The target is ribonuclease VapC from Methylocystis.

Target sequence: MFVDTSAIVAILCGEDDAAELAGRLASAERRFTSPVVRLEACMVLALKLDITPAQANALFEDFLDEAHVSITPINDKIGVLAVACFESYGKGRHPARLNLGDCLSYACAKAYRSALLFKEDDFSQTDVETTSARARNDPQS

Starting nanobody, numbered sequentially along the chain: QVQLVESGGGLVQAGGSLRLSCAASGFTKPLRFMYWYRQAPGKEREWVAAITGPSDRTEYADSVKGRFTISRDNAKNTVYLQMNSLKPEDTAVYYCYVFSGDEYWGQGTQVTVSA

Modelled complex:
């Protein structure tokens, strides 16, 4: 399962769906995120919590440790998939309006044939596998 | 080894107060993600309150804001829910929830608010 920025922020900040997202994450044996998600989450946390980016990164490390989430490197194959994602679902091209970070999270999930964990519904208009059905794998990936 | 034990539930008249406790044991490190949920008969389990991070950030469901207060005692590894101005619609089984590597649920404590 690839964990996107919106899910990490919801869990760390104690948003109303935090336990739902955490429970879906806990159901996965393999849990991943990316270096881009680290930066994006830290930028959001720094703003929401009125803390420095360094302090936000310490919270992000606590999340990785608590949730048993590993960091997966972004290679050029993932970059190629992200370009294809932007063509199909990108802002200004599709109602999903995926931004830079969204396209990279989509591409990471596709590259590892993993479900994507997210809070926002932008990815719901794409062909990415989700965990919305809880404990079910979508045969479409 | 890991246990979450809720206590403090009971029968109370509308407008009354209760304090729920959740004692956590068997965890090897400080807990950072702790929540209260409740489930009324025939309804889906719903979120009530959260306390997260080292700064004890708190969030509440709209239906309980201003009436309920979540807090914790790190020395006792215990989370609390102070429930004031209780209403009959607050009647439910209240569950402690912890996320630490996995999800952990307590067994629940019954709260009944009579008119």
């Amino acid at each position: 399962m690839f964990v996107d920025t919106s899910a990490i922020v919801a869990i760390l900040c104690g948003e109303d769906d935090a336990a739902e997202l955490a429970g879906r994450l806990a159901s996965a044996e393999r849990r991943f995120t990316s270096p881009v998600v680290r930066l994006e989450a830290c930028m959001v946390l720094a703003l929401k919590l009125d803390i420095t980016p360094a302090q936000a990164n310490a919270l992000f490390e606590d999340f990785l440790d608590e949730a048993h989430v590993s960091i997966t490197p972004i290679n050029d194959k993932i970059g190629v998939l992200a370009v294809a994602c932007f063509e199909s679902y990108g802002k200004g091209r599709h109602p999903a309006r995926l931004n830079l970070g969204d396209c990279l999270s989509y591409a990471c999930a596709k590259a590892y044939r993993s479900a994507l964990l997210f809070k926002e519904d932008d990815f719901s208009q794409t062909d990415v596998e989700t965990t919305s059905a809880r404990a079910r794998n979508d045969p479409q990936s | 080894q890991v246990q979450l034990v809720e206590s403090g539930g009971g029968l109370v008249q509308a407008g009354g107060s209760l304090r729920l406790s959740c004692a956590a044991s068997g965890f090897t490190k400080p807990l950072r993600f702790m929540y209260w949920y409740r489930q009324a008969p025939g309804k889906e389990r719903e979120w009530v309150a959260a306390i997260t991070g080292p700064s004890d950030r708190t969030e509440y469901a709209d239906s309980v804001k201003g009436r309920f207060t979540i807090s914790r005692d790190n020395a006792k590894n215990t989370v609390y829910l102070q429930m004031n101005s209780l209403k009959p619609e607050d009647t439910a089984v209240y569950y402690c929830y912890v996320f630490s590597g996995d999800e952990y649920w307590g067994q629940g404590t019954q709260v009944t608010v009579s008119a």

Everything said here about structures and binding comes from computed predictions, not from measurement.

The first design combines Phe33Tyr and Tyr35Gly in the binder's CDR1, and the modelled interface deteriorates. In the parent sequence, Phe33 rests against target Leu12 and Glu66, while Tyr35 only grazes target Ile11. The variant cannot be placed on the target with confidence. Either the added hydroxyl or the lost ring could be responsible.

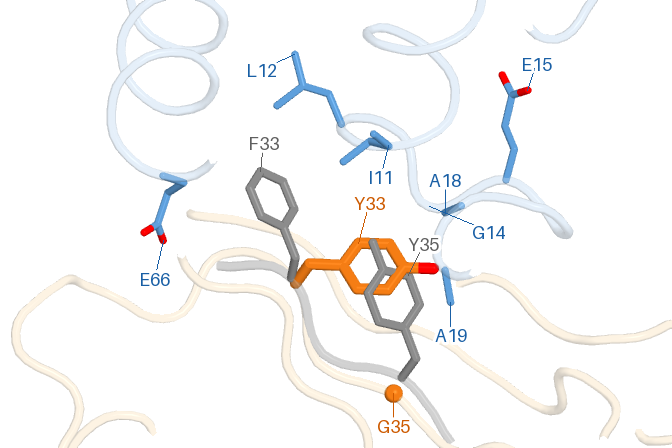
Phe33Tyr and Tyr35Gly laid onto the parent pose near target Ile11, Leu12 and Glu66, with old side chains gray, new ones orange and target residues blue. The close-ups each come from a single predicted structure, whose polar contacts are dashed; the text counts only contacts that most of the models share.

With Arg32Phe, Phe33Tyr and Tyr35Gly together, the modelled interface again deteriorates. Binder Arg32, also in CDR1, forms a salt bridge with target Asp62, which phenylalanine cannot do. The extra ring does not rescue the other two replacements, and the pose remains uncertain.

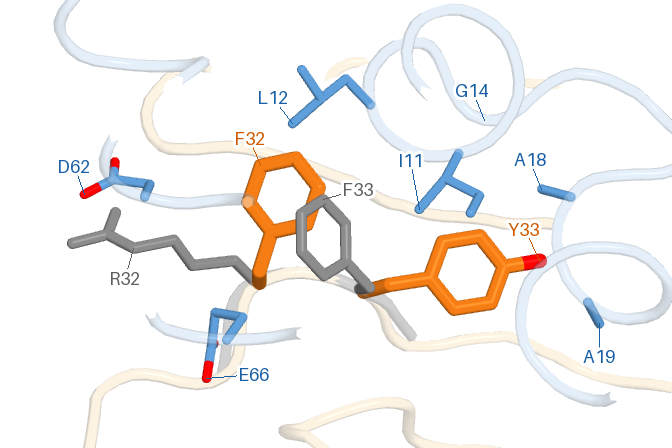
Arg32Phe and Phe33Tyr laid onto the parent pose near target Leu12, Asp62 and Glu66.

Pairing Arg32Lys with Tyr35Gly also makes the modelled interface deteriorate. Lysine keeps a positive charge for target Asp62, yet no reliable complex emerges. Tyr35Gly is common to all the designs so far, which casts suspicion on it without isolating its effect.

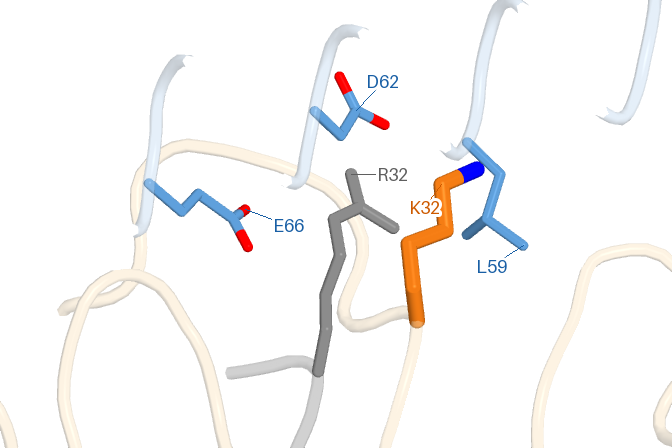
Arg32Lys beside target Leu59, Asp62 and Glu66.

Pro54Thr, in CDR2, improves the modelled interface. The proline has no lasting contact with the target, whereas the threonine's backbone forms a hydrogen bond to target Asp62. Proline lacks an amide hydrogen, so replacing it plausibly supplies a donor for the acidic side chain. The binder's framework also engages: Trp47 now lies against target Glu15 and makes a backbone hydrogen bond to Asp16. This design becomes the parent sequence.

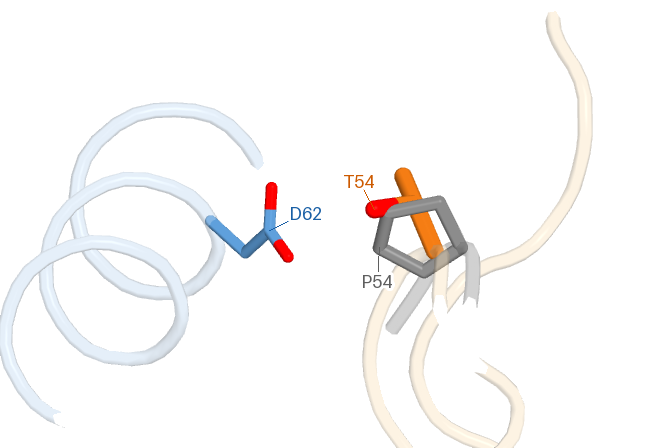
Pro54Thr beside target Asp62, with the old binder laid onto the new pose.

When Thr54Asp is combined with Tyr97Leu and Phe99Ile in CDR3, the modelled interface deteriorates sharply. Binder Tyr97 covers target Ala19, and Phe99 lies on the nonpolar side chains of target Ala22, Leu25 and Ala67. Both rings are removed, and a negative charge arrives next to target Asp62. Repulsion or poorer packing could each explain why no dependable pose is found.

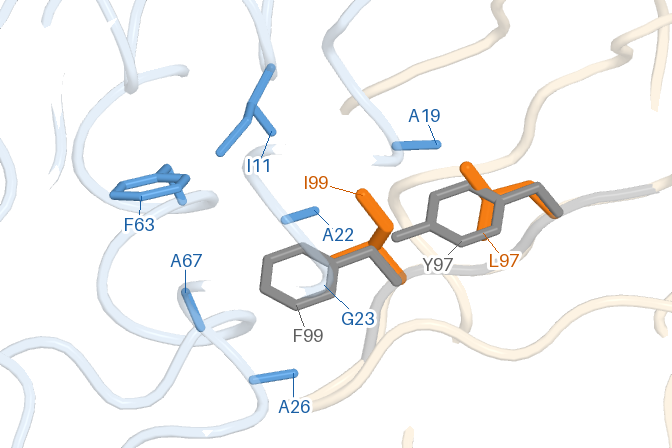
Tyr97Leu and Phe99Ile laid onto the parent pose near target Ala19, Ala22 and Ala67.

Phe33His alone causes a large deterioration in the modelled interface. In the current parent sequence, Phe33 sits among target Leu12, Asp62, Phe63 and Glu66; with histidine, the binder has no clear placement. A smaller, more polar ring is probably a poor partner for the leucine and phenylalanine, despite the acidic residues nearby.

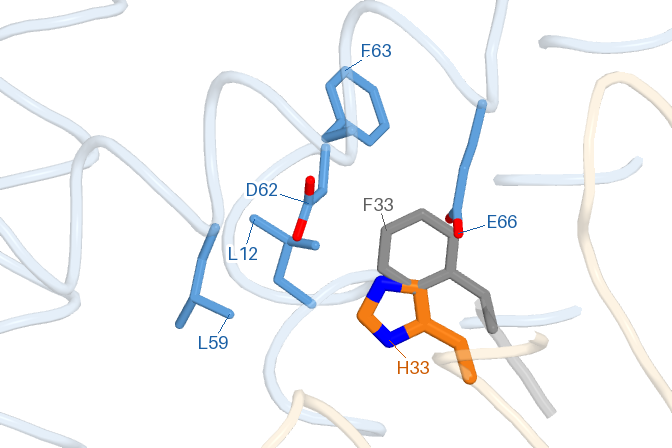
Phe33His among target Leu12, Asp62, Phe63 and Glu66.

The next design carries Phe33Gly, Tyr35Arg and, in CDR2, Arg57Lys. Its modelled interface deteriorates severely. Besides giving up the Phe33 ring, it removes binder Tyr35, which in the parent sequence hydrogen-bonds to the backbone of target Ile11 and leans on Gly14. It also shortens binder Arg57, which lies along target Leu49 and Ile51. The prediction settles on no pose, and the causes cannot be separated.

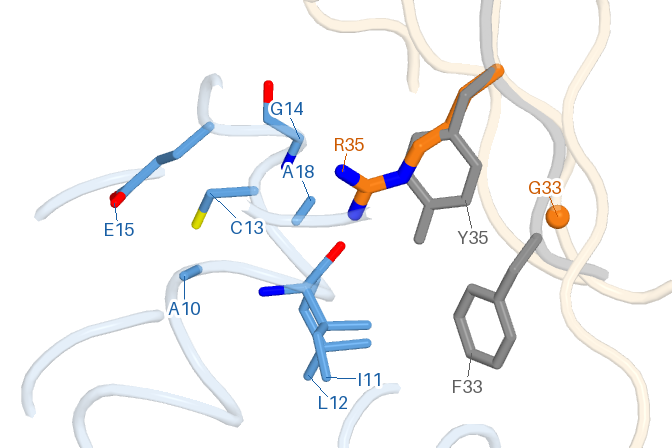
Phe33Gly and Tyr35Arg laid onto the parent pose near target Ile11, Leu12 and Gly14.

Arg32Ala leaves the modelled interface essentially unchanged. The arginine forms salt bridges with target Asp62, Asp65 and Glu66, while alanine merely touches Glu66. Salt bridges near solvent often contribute little, because the charged groups give up water to form them, and that may be the case here. The parent sequence keeps Arg32.

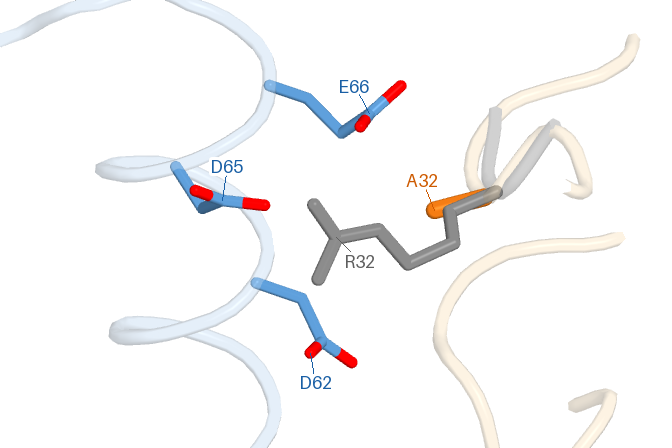
Arg32Ala facing target Asp62, Asp65 and Glu66.

With Tyr35Ser, the modelled interface deteriorates greatly. Serine retains a hydroxyl, but is probably too short to reach the backbone of target Ile11 and has no ring to lay over Gly14. The complex becomes uncertain after this one replacement, which suggests that the tyrosine's size and reach matter.

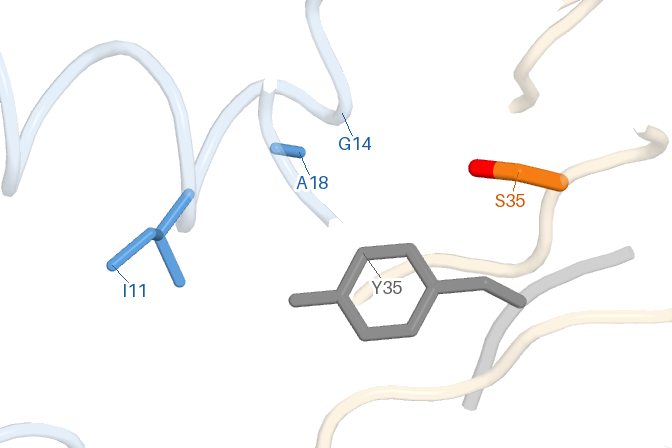
Tyr35Ser near target Ile11, Gly14 and Ala18.

A steep deterioration of the modelled interface follows Tyr35Phe with Tyr97Glu. Phenylalanine keeps the ring but cannot hydrogen-bond to target Ile11, and glutamate puts a charge where a ring covered target Ala19. Either could account for the lack of a trustworthy pose, so the value of the Tyr35 hydroxyl remains unproven.

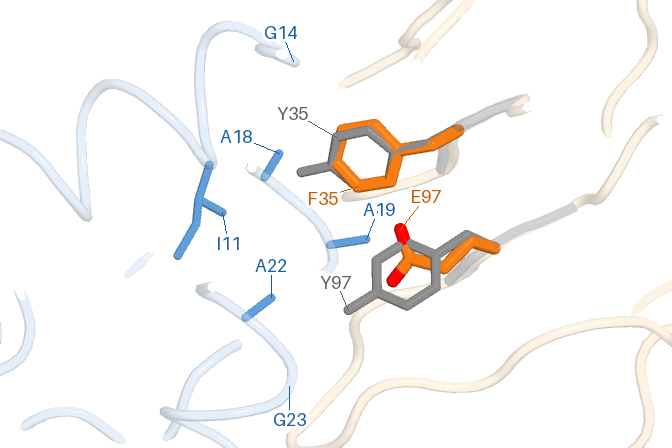
Tyr35Phe and Tyr97Glu laid onto the parent pose near target Ile11, Gly14 and Ala19.

Arg32Asn, Phe99Leu and Gly101Leu together make the modelled interface deteriorate badly, leaving the binder without a defined position. The design loses the salt bridges of Arg32 and shrinks the side chain facing target Ala22, Leu25 and Ala67. It also alters Gly101 in CDR3, whose backbone hydrogen-bonds to target Arg31 and to the backbone of target Glu66. So close an approach may leave no room for a side chain, though this design does not test that alone.

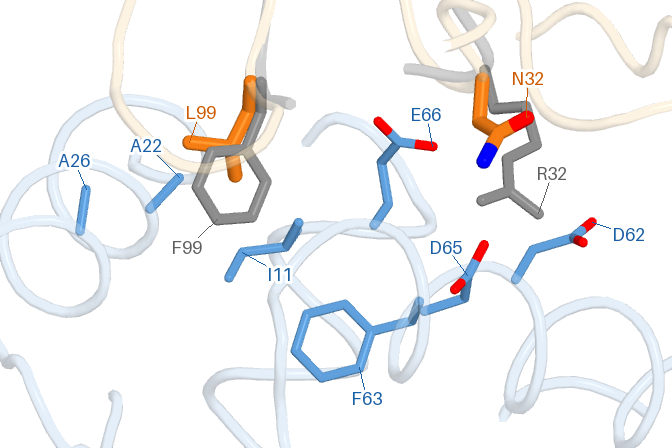
Arg32Asn and Phe99Leu laid onto the parent pose near target Ala22, Asp62, Asp65 and Glu66.

For Tyr35Arg, Gly53Ser and Gly101Phe, the modelled interface likewise deteriorates heavily. Binder Gly53, in CDR2, only brushes target Leu59 and Asp62, but the other two positions both make hydrogen bonds in the parent sequence. No convincing complex is predicted. Loss of the tyrosine might suffice, and a ring at position 101 could add crowding near target Arg31 and Glu66.

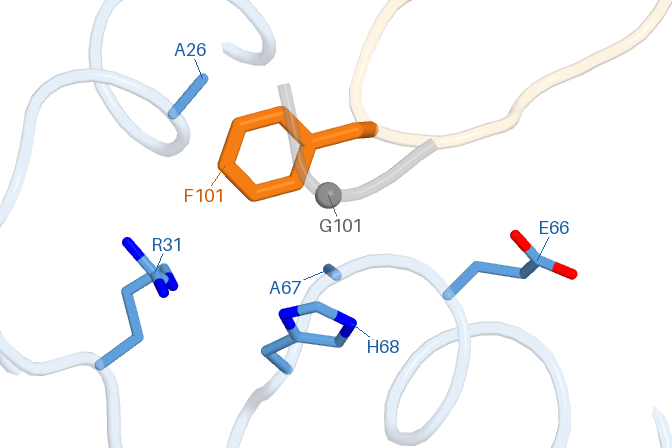
Gly101Phe near target Arg31, Glu66, Ala67 and His68.

Phe33Trp is tried alone, and the modelled interface deteriorates markedly. The seat that phenylalanine holds against target Leu12, Asp62, Phe63 and Glu66 gives way to an unresolved pose. Taken with the histidine result, this suggests a site that selects for both size and nonpolar character, where being aromatic is not enough.

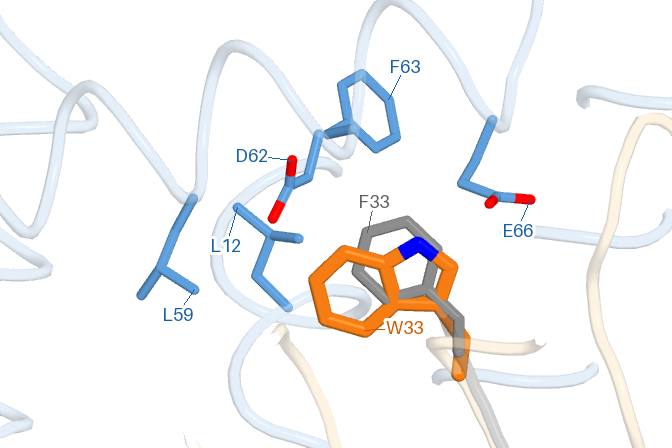
Phe33Trp among target Leu12, Asp62, Phe63 and Glu66.

Combining Arg32Tyr with Tyr97Phe brings a major deterioration of the modelled interface, and no secure pose. Since alanine is tolerated at binder position 32, lost salt bridges are an unlikely explanation by themselves. A bulky ring may fit poorly against the target's acidic patch. Alternatively, the Tyr97 hydroxyl may matter, although that residue's only contact in the parent sequence is packing on target Ala19.

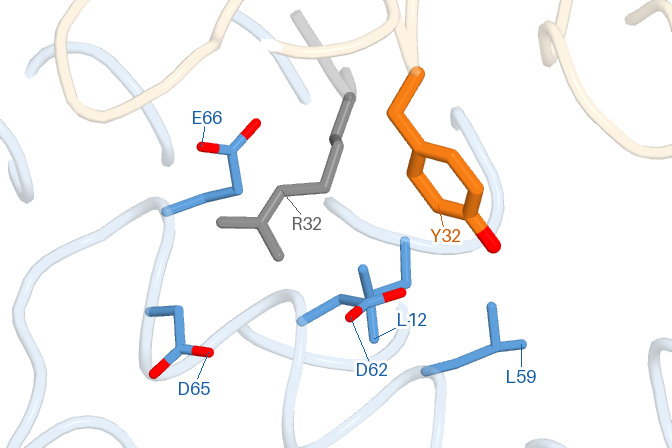
Arg32Tyr near target Asp62, Asp65 and Glu66.

After Asp102Tyr in CDR3, the modelled interface stays about the same. Old and new side chains alike just skim target Ala26, so this position probably lies at the rim, where charge and size count for little. The replacement is not carried forward.

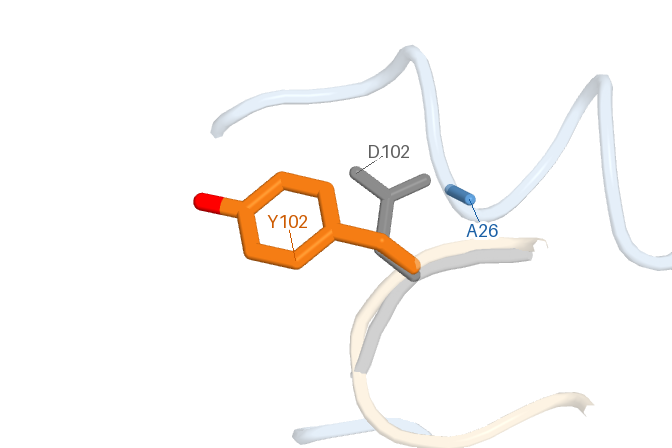
Asp102Tyr beside target Ala26.

Ser100Lys, also in CDR3, makes the modelled interface deteriorate drastically. The serine hydrogen-bonds to target Glu66. Lysine could in principle form a salt bridge there, but the binder no longer docks reliably. The likely reason is that a short donor fits this spot and a long one does not, whatever its charge.

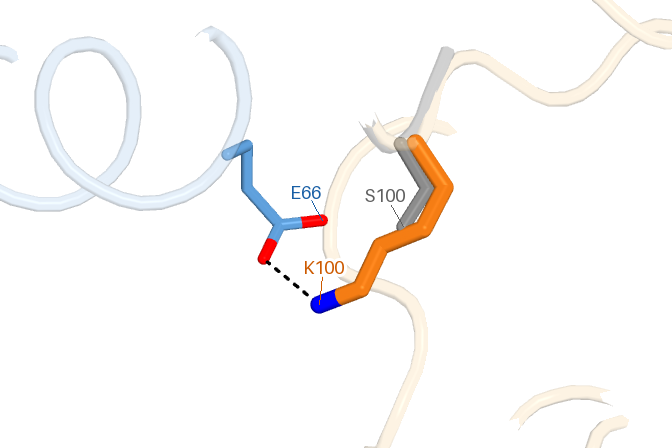
Ser100Lys beside target Glu66.

With Ser55Ala, Arg57Tyr and Phe99Leu, the modelled interface improves greatly. Binder position 55, in CDR2, has no stable contact before or after. Tyr57 keeps the arginine's contacts with target Leu49 and Ile51 and adds Leu59, and an uncharged ring is a natural match for this hydrophobic cluster. Leu99 retains target Ala22 but loses Leu25 and Ala67. Elsewhere, binder Phe33 reaches target Leu59, binder Tyr97 reaches target Ala22, and framework Gln39 hydrogen-bonds to target Gln140.

Tyr57 is an attractive explanation, but the gain belongs to the set. Leucine is evidently acceptable at position 99 here, which hints that Arg32Asn or Gly101Leu caused the earlier setback. All three replacements enter the parent sequence.

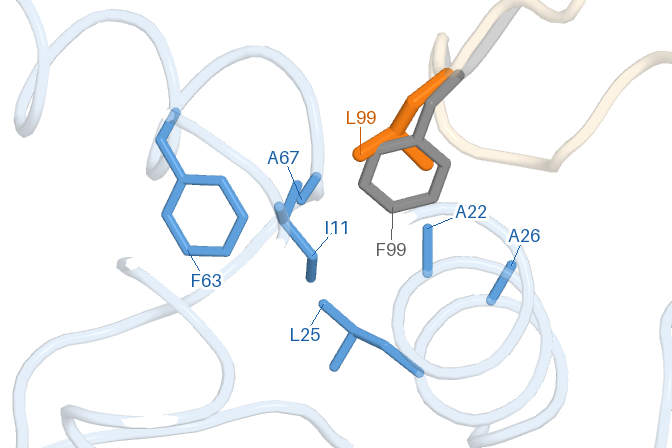
Phe99Leu among target Ala22, Leu25, Phe63 and Ala67.

Met34Thr in CDR1 and Glu103Thr in CDR3 are made together, and the modelled interface improves. Neither residue at position 34 holds a contact with the target, so any effect there is presumably indirect. Thr103 gives up the glutamate's salt bridge to target Arg134, keeps its contact with Gly23 and adds Ala22. A short, neutral side chain may sit more closely on this helix of small residues.

Nearby, binder Tyr97 gains a hydrogen bond to the backbone of target Gly23, binder Leu99 exchanges target Ala22 for Phe63, and binder Tyr35 packs against target Ile11. Both replacements are kept, and their contributions cannot be told apart.

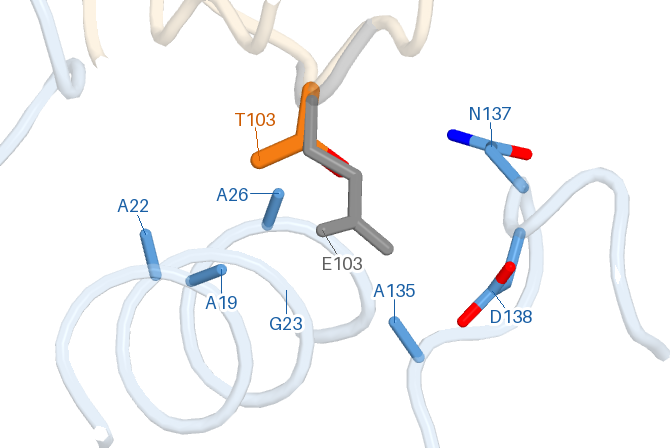
Glu103Thr near target Ala19, Ala22 and Gly23.

This design is the best overall. It carries Met34Thr, Pro54Thr, Ser55Ala, Arg57Tyr, Phe99Leu and Glu103Thr, and its modelled interface is confidently predicted and much improved over the start.

Final sequence: QVQLVESGGGLVQAGGSLRLSCAASGFTKPLRFTYWYRQAPGKEREWVAAITGTADYTEYADSVKGRFTISRDNAKNTVYLQMNSLKPEDTAVYYCYVLSGDTYWGQGTQVTVSA

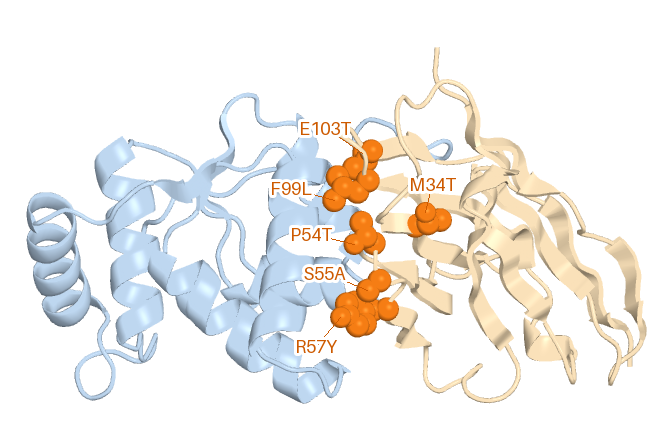
The final complex, with the target pale blue, the binder pale orange and side chains that differ from the start as orange spheres.

The predictions favor a binder that lays well-fitted side chains on VapC's nonpolar patches and hydrogen-bonds to its exposed backbone. The clearest requirements are phenylalanine at binder position 33, against target Leu12, Leu59 and Phe63; tyrosine at 35, reaching target Ile11 and Gly14; and a small donor, serine, at 100 for target Glu66. Threonine at 54 is preferred to proline beside target Asp62.

Combined replacements give less direct support to Tyr57 on the target's Leu49, Ile51 and Leu59 cluster, to Leu99 and Thr103, and to keeping Tyr97 and Gly101. Framework residues Tyr37, Gln39, Arg45, Trp47 and Trp105 extend the contact, although none is varied.

The predictions disfavor histidine or tryptophan at binder position 33, a short side chain at 35 and lysine at 100. Position 102 accepts tyrosine and position 32 accepts alanine, so even against this acidic surface, close fit appears to count for more than positive charge.